User: How can a nanobody grip a site where greasy side chains, polar groups and exposed backbone lie close together on helices and a strand? The target is a stress-response A/B barrel domain-containing protein from an Actinomycetota bacterium.

Target sequence: MLEHVVLFRLPPGQLAGLDGFISALKQFLGECGDIVESRVVGDLGLRAANDRAYHVMAVIRFEDAASFLDYVGSEAHQTFLRDVIRARNVALAGIQVPSKTLEC

Starting nanobody: QVQLVESGGGLVQAGGSLRLSCAASGSSISDYIPGWYRQAPGKQRELVAAILYNGGLVYADSVKGRFTISRDNAKNTVYLQMNSLKPGDTAVYYCNLLLTTGDYSPRYWGQGTQVTVSS

Predicted complex (target, then binder):
Amino acid sequence: MLEHVVLFRLPPGQLAGLDGFISALKQFLGECGDIVESRVVGDLGLRAANDRAYHVMAVIRFEDAASFLDYVGSEAHQTFLRDVIRARNVALAGIQVPSKTLEC
Amino acid sequence: QVQLVESGGGLVQAGGSLRLSCAASGSSISDYIPGWYRQAPGKQRELVAAILYNGGLVYADSVKGRFTISRDNAKNTVYLQMNSLKPGDTAVYYCNLLLTTGDYSPRYWGQGTQVTVSS
């Protein structure tokens, strides 16, 4: 089991489109066959905003690395990157980690 | 323009070995996740093996311990050593290069090479 964690930041002046972006992201994830489960949540606004703040987090769980590679290379994923991420200049940062987290 | 040409397929008896090669042109394989996929008649294409950016190796459970993926960046070539072949390994094998960036993930396929394992 692994988790793909992604943060998304909409460009300045496009935050009115945040709900539409979240809906497009959820629709895209619902079309993917390789995902065990996913969670999409908005930022709580607990810290002052700046031009580096992220607005949305997705946590996407995969069975294994092979499933993640199929997801990343899928036509649905490439279409989402082109038509939503690149077309709207959405910034993103991502990491792939084991599902088991380190204890504090 | 990235082009991939597979070779080394053929007919082999169960328990035998084959080595597949994939020559890449138009880009360096060192920029990609190279992999081998296979598709048997009436089945979906499945990942067999891949080399991750950190050098980690991924194998399908059905081939672990029997198949070895490798690459030679100087020859721009990816290999699949297939040992202890079984009739269930019969498929068309495809070479693949996947670039994974955060906002761009192009994927390139070869034409495929047939592997047939007779009992």

Expert: It has to cover nonpolar surface without stranding polar groups away from water. All structures and binding changes here are computed, and none is confirmed by measurement. Numbering is sequential along each chain, not an antibody scheme. Every change is made to the template, the best binder so far.

Initially, binder Ile33, Leu47, Val58 and Thr100 rest on target Leu69, Ala66, Ala65 and Val72, respectively, while binder Ser105 and Arg107 supply hydrogen bonds.

User: Does changing serine 105 to leucine, in CDR3, tighten the hold?

Expert: Seemingly not; the predicted grip loosens. Ser105 hydrogen-bonds through its backbone to target Gln78, whereas the leucine variant has no reliable pose. The larger side chain may crowd this spot.

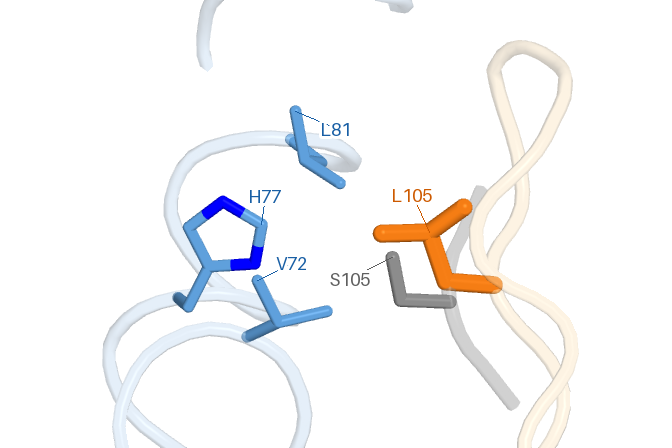
Serine 105 to leucine near target Val72, His77 and Leu81, with the old side chain gray, the new one orange and target residues blue. Each close-up shows one of several predicted models, with close polar atoms joined by dashes; the discussion ignores those that don't recur across predictions.

User: Does serine 105 to glycine leave the target more firmly bound?

Expert: No, about as firmly, by prediction. The bond to target Gln78 needs no side chain and survives, and binder Tyr104 gains contact with target Arg82. The template stays.

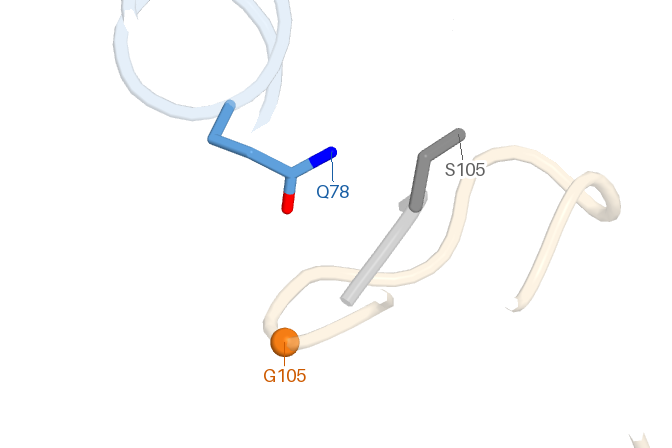
Serine 105 to glycine beside target Gln78, with the old binder laid onto the new pose.

User: How does binding shift with valine 58 to glutamate, in CDR2?

Expert: It hardly shifts in the model. Glutamate lies against target Ala65 as valine does. Binder Arg107 gains a salt bridge to target Asp70, without evident benefit, so valine stays.

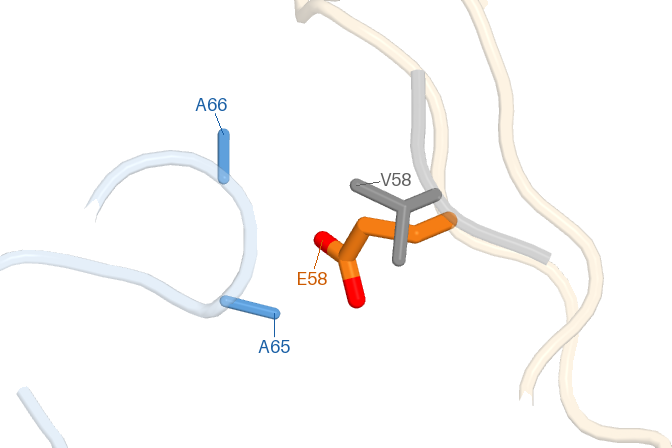
Valine 58 to glutamate near target Ala65 and Ala66.

User: Is aspartate 103 to proline, in CDR3, a help, a hindrance or neither?

Expert: A predicted hindrance. Asp103 only grazes target Leu81, Ile85 and Arg86, yet proline leaves the pose uncertain. Its ring restricts the backbone and removes an amide hydrogen, either of which could disturb the loop.

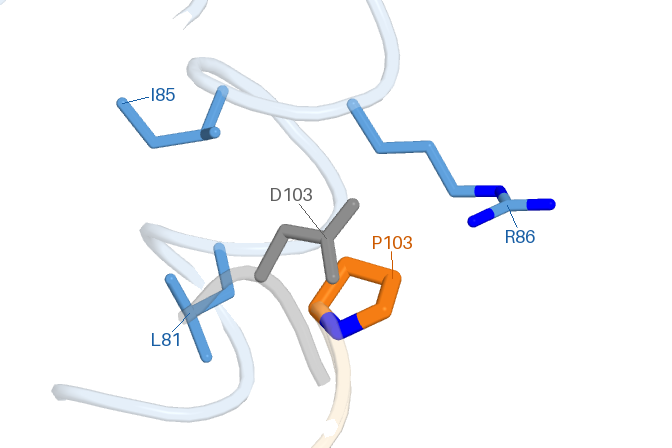
Aspartate 103 to proline near target Leu81, Ile85 and Arg86.

User: Is glycine 102 to leucine, also in CDR3, deleterious?

Expert: No, it is predicted to be advantageous. Glycine scarcely reaches target Leu81 and Leu92, while leucine lies along the target strand at Leu92, Ala93 and Gly94. Burying that surface probably outweighs the contact lost between binder Val58 and target Ala65. This variant becomes the template.

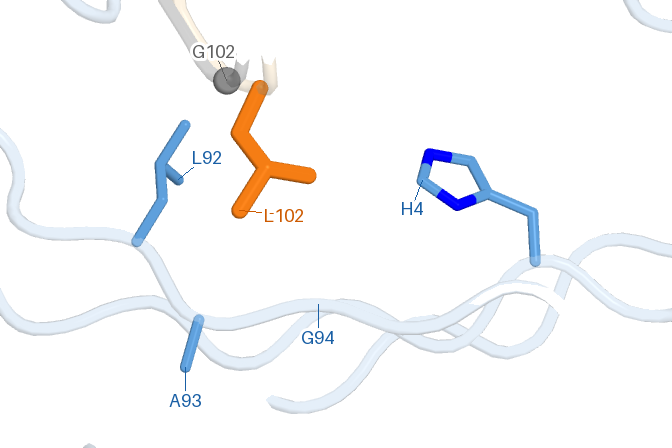
Glycine 102 to leucine near target His4, Leu92, Ala93 and Gly94.

User: Does leucine 98 to aspartate, early in CDR3, give a tighter hold?

Expert: Seemingly not; the modelled grip loosens greatly. Leu98 only brushes target Leu69, Val72 and Gly73, but with aspartate no convincing pose emerges. A charge is probably costly beside this nonpolar patch.

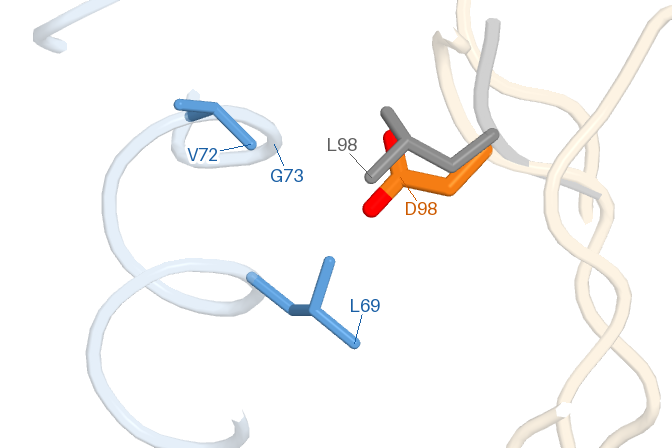
Leucine 98 to aspartate near target Leu69, Val72 and Gly73, with the variant laid onto the earlier pose.

User: Do leucine 98 to valine and leucine 102 to isoleucine together bind the target more firmly?

Expert: No, far less firmly, the prediction says. The template's leucines meet the target's helix lightly and its strand closely; the variant has no dependable pose. Both replacements branch next to the backbone and may fit poorly, but their effects cannot be separated here.

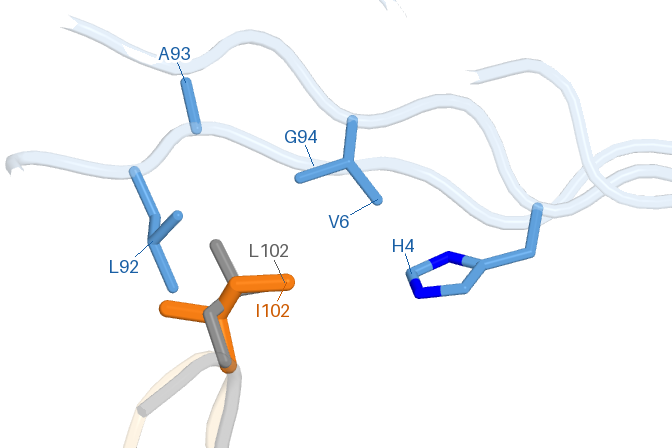
Leucine 102 to isoleucine near target His4, Val6 and Leu92 to Gly94.

User: How does binding shift with serine 105 to proline plus arginine 107 to isoleucine, both in CDR3?

Expert: Predicted binding shifts downward. In the template, Ser105 bonds to target Gln78, and Arg107 bonds to the backbone of target Leu69 and leans on Gly73. The variant cannot be placed confidently. Proline lacks an amide hydrogen and isoleucine lacks a polar tip, so either could be responsible.

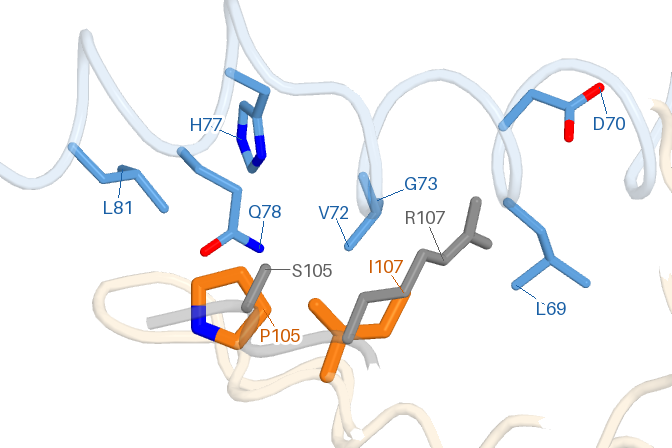
Serine 105 to proline and arginine 107 to isoleucine near target Leu69, Gly73 and Gln78.

User: What is the verdict on serine 105 to histidine?

Expert: A hindrance, as computed. The backbone bond to target Gln78 persists, and binder Leu47 and Leu98 gain contact with target Leu69, as does Tyr104 with Gln78. However, binder Leu102 leaves target Ala93 and Gly94, and binder Asp103 loses the backbone bond it makes to target Arg86 in this template. Bulk at 105 seems to pull the loop off the strand.

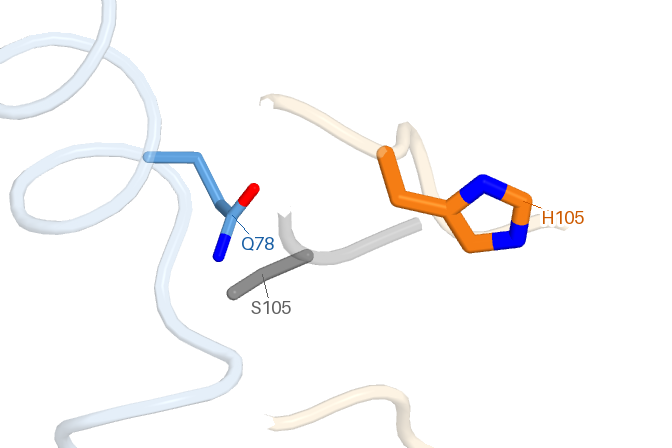
Serine 105 to histidine beside target Gln78, with the old binder laid onto the new pose.

User: Is valine 58 to tryptophan, with proline 106 to arginine in CDR3, deleterious?

Expert: No, the pair is predicted to be highly advantageous and becomes the template. Tryptophan covers target Ala66, as valine does by now, and position 106 still just skims target Gln78. Binder Leu98 settles onto target Leu69, and Ser105 trades its bond to Gln78 for one to the backbone of target Val72. Binder Leu52 and Arg107 lose contact with target Leu69 and Gly73, respectively. A broader side chain or a freer loop might explain the gain, but neither change can be credited alone.

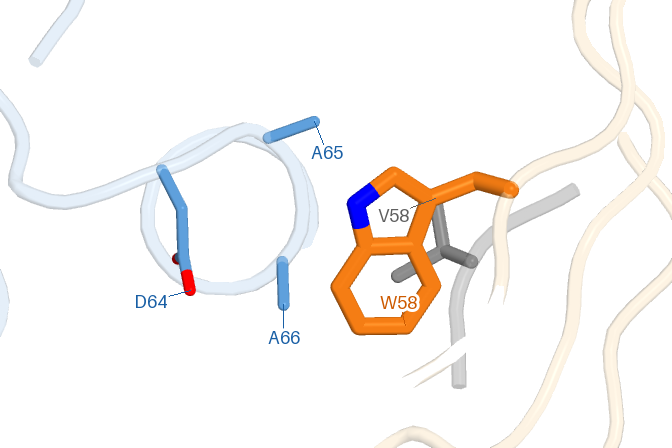
Valine 58 to tryptophan near target Asp64, Ala65 and Ala66.

User: On this template, does serine 105 to glycine hold on more tightly?

Expert: Seemingly not; the computed grip loosens. Glycine loses the bond to target Val72 and only grazes Gln78 and Leu81, although binder Arg107 gains a backbone bond and contact at target Gly73. Serine's hydroxyl, dispensable earlier, apparently matters once it has a partner.

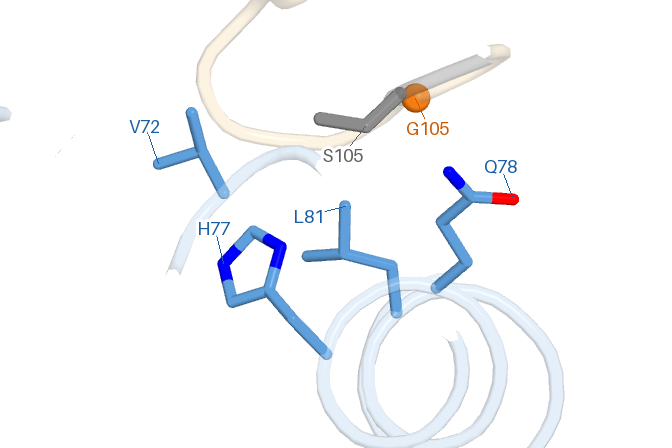
Serine 105 to glycine near target Val72, His77, Gln78 and Leu81.

User: Does returning leucine 102 to glycine leave the target more firmly bound?

Expert: No, less firmly in the model. Close packing on target Leu92, Ala93 and Gly94 gives way to faint contact with Leu81 and Leu92, which supports the value of covering the strand.

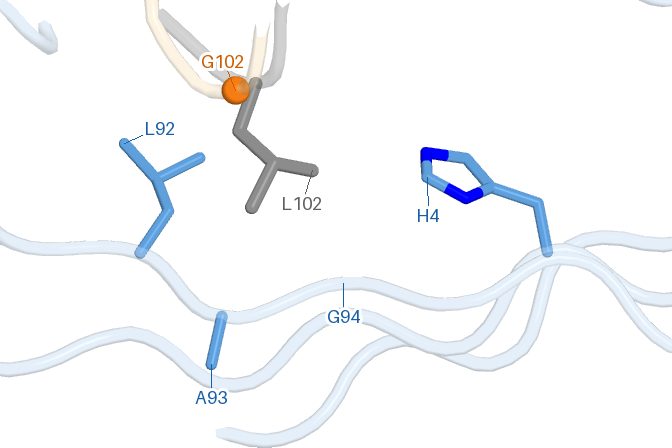
Leucine 102 to glycine near target His4, Leu92, Ala93 and Gly94.

User: How does binding shift with aspartate 103 to tyrosine?

Expert: It is predicted to shift upward. Tyrosine keeps aspartate's backbone bond to target Arg86, packs against Ile85, Ala91 and Leu92, and hydrogen-bonds to the Leu92 backbone. Binder Arg107 also regains target Gly73. A ring with a polar tip appears to suit greasy surface edged by exposed backbone. This is the new template.

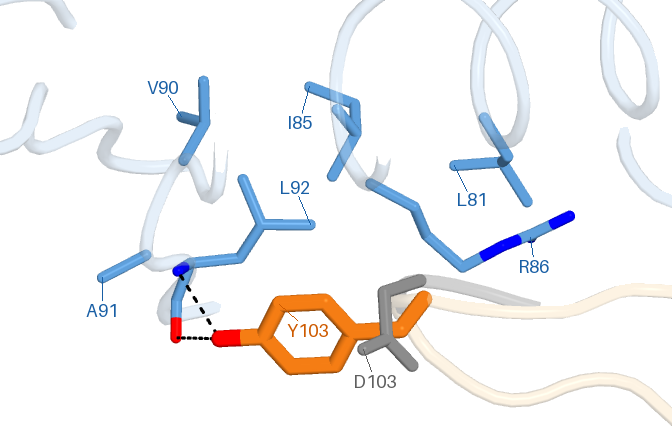
Aspartate 103 to tyrosine near target Ile85, Arg86, Ala91 and Leu92.

User: Does leucine 102 to tyrosine help, hinder or do neither?

Expert: It is expected to hinder. Tyrosine keeps contact with target Leu92 and Gly94 and adds hydrogen bonds to the Gly94 backbone and Gln96. But it gives up Ala93, and binder Arg107 slips off target Gly73. The new bonds apparently do not make up for leucine's fit.

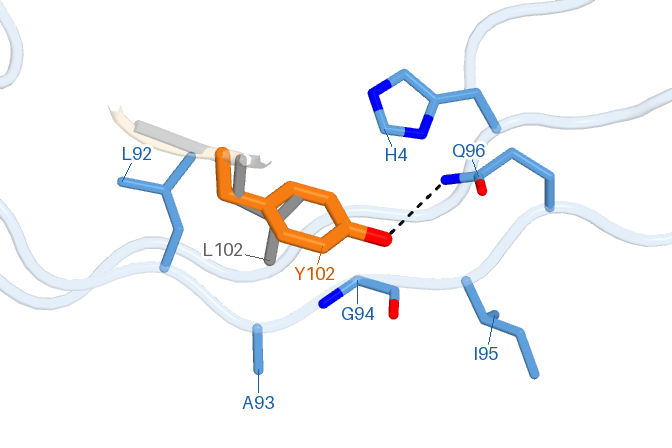
Leucine 102 to tyrosine near target Leu92, Ala93, Gly94 and Gln96.

User: Is threonine 100 to isoleucine, in CDR3, deleterious?

Expert: Yes, severely so by prediction. Both residues sit against target Val72, and the only contact lost is between binder Arg107 and target Gly73. The contacts do not explain so large a drop; threonine's smaller size or hydroxyl may help shape the loop.

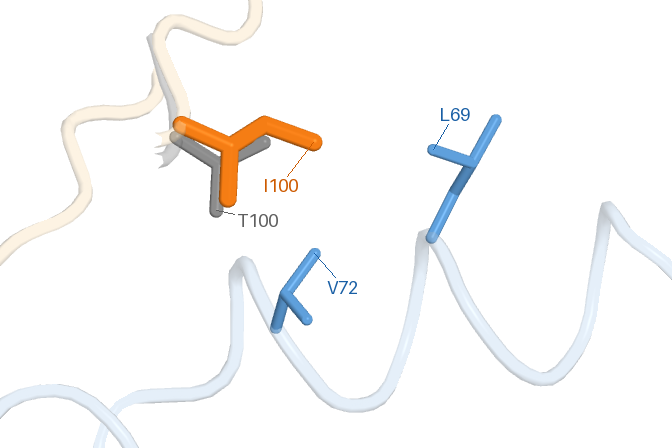
Threonine 100 to isoleucine near target Leu69 and Val72.

User: Does leucine 102 to isoleucine, on its own, tighten the hold?

Expert: Seemingly not; the predicted hold weakens. Isoleucine keeps target Leu92 but misses Ala93 and Gly94. The two side chains are isomers, so shape probably matters as well as greasiness.

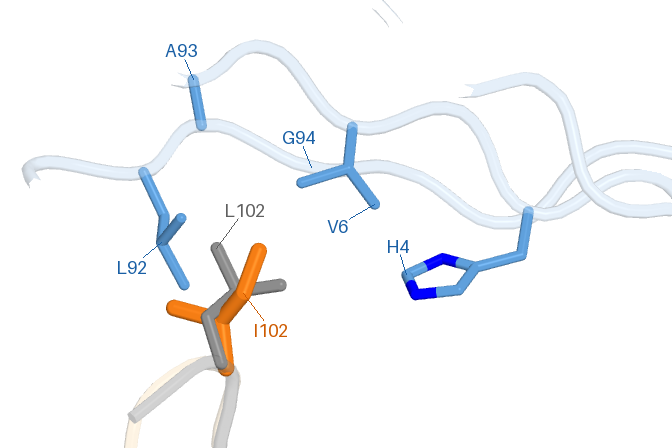
Leucine 102 to isoleucine near target His4, Val6 and Leu92 to Gly94.

User: Does tyrosine 103 to histidine leave the target more firmly bound?

Expert: No, less firmly, as modelled. Histidine retains the bond to target Arg86 and contact with Leu92, and bonds to the backbone of Val90 instead of Leu92. Its smaller, more polar ring no longer covers target Ile85 and Ala91, which likely accounts for the loss.

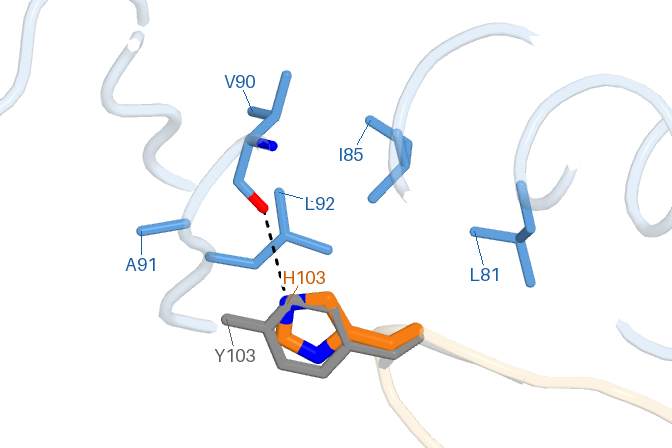
Tyrosine 103 to histidine near target Ile85, Val90, Ala91 and Leu92.

User: How does binding shift with leucine 102 to serine?

Expert: Sharply downward, the prediction says. Serine gives up leucine's packing along the target strand and hardly reaches Leu81 and Leu92. It is probably too short and too polar for this surface.

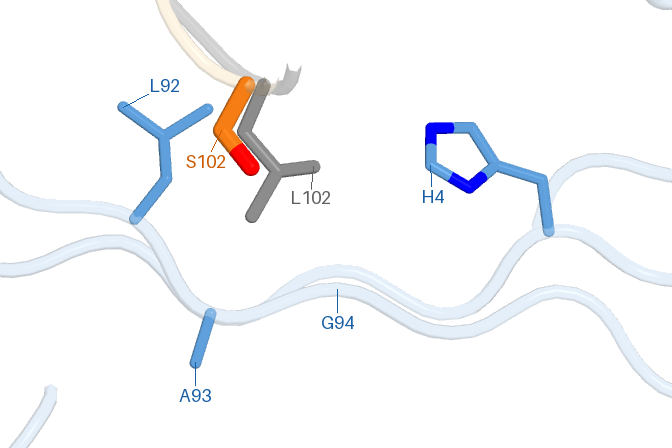
Leucine 102 to serine near target His4, Leu92, Ala93 and Gly94.

User: Which design comes out best overall?

Expert: The template carrying valine 58 to tryptophan, glycine 102 to leucine, aspartate 103 to tyrosine and proline 106 to arginine. It is predicted to bind far better than the starting nanobody, with a confidently modelled interface.

Final sequence: QVQLVESGGGLVQAGGSLRLSCAASGSSISDYIPGWYRQAPGKQRELVAAILYNGGLWYADSVKGRFTISRDNAKNTVYLQMNSLKPGDTAVYYCNLLLTTLYYSRRYWGQGTQVTVSS

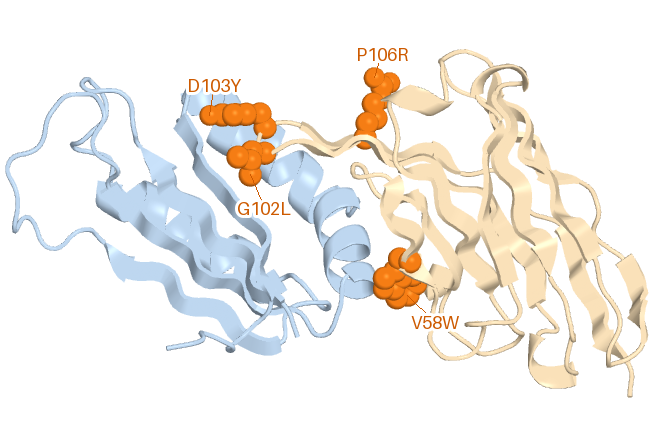
The whole final complex, with the target pale blue, the binder pale orange and side chains that differ from the start as orange spheres.

User: What does this target want from a binder?

Expert: The predictions favor a CDR3 that spans helix and strand. On the strand side, they favor leucine at binder position 102, covering target Leu92 to Gly94, and tyrosine at 103, combining packing on target Ile85, Ala91 and Leu92 with hydrogen bonds.

On the helix side, binder Leu98 and Thr100 meet target Leu69 and Val72, while binder Ser105 and Arg107 bond to the target backbone. Binder Leu47 and Trp58 cover target Ala66, and framework Tyr37 bonds to target Asp70. Trp58 and Arg106 are supported only as a pair.

The predictions disfavor a negative charge at 98, isoleucine at 100, small, polar, aromatic or beta-branched replacements at 102, proline or histidine at 103, and bulk at 105, where a bonded hydroxyl is also worth keeping. Throughout, they favor a close fit over simply adding grease or hydrogen bonds.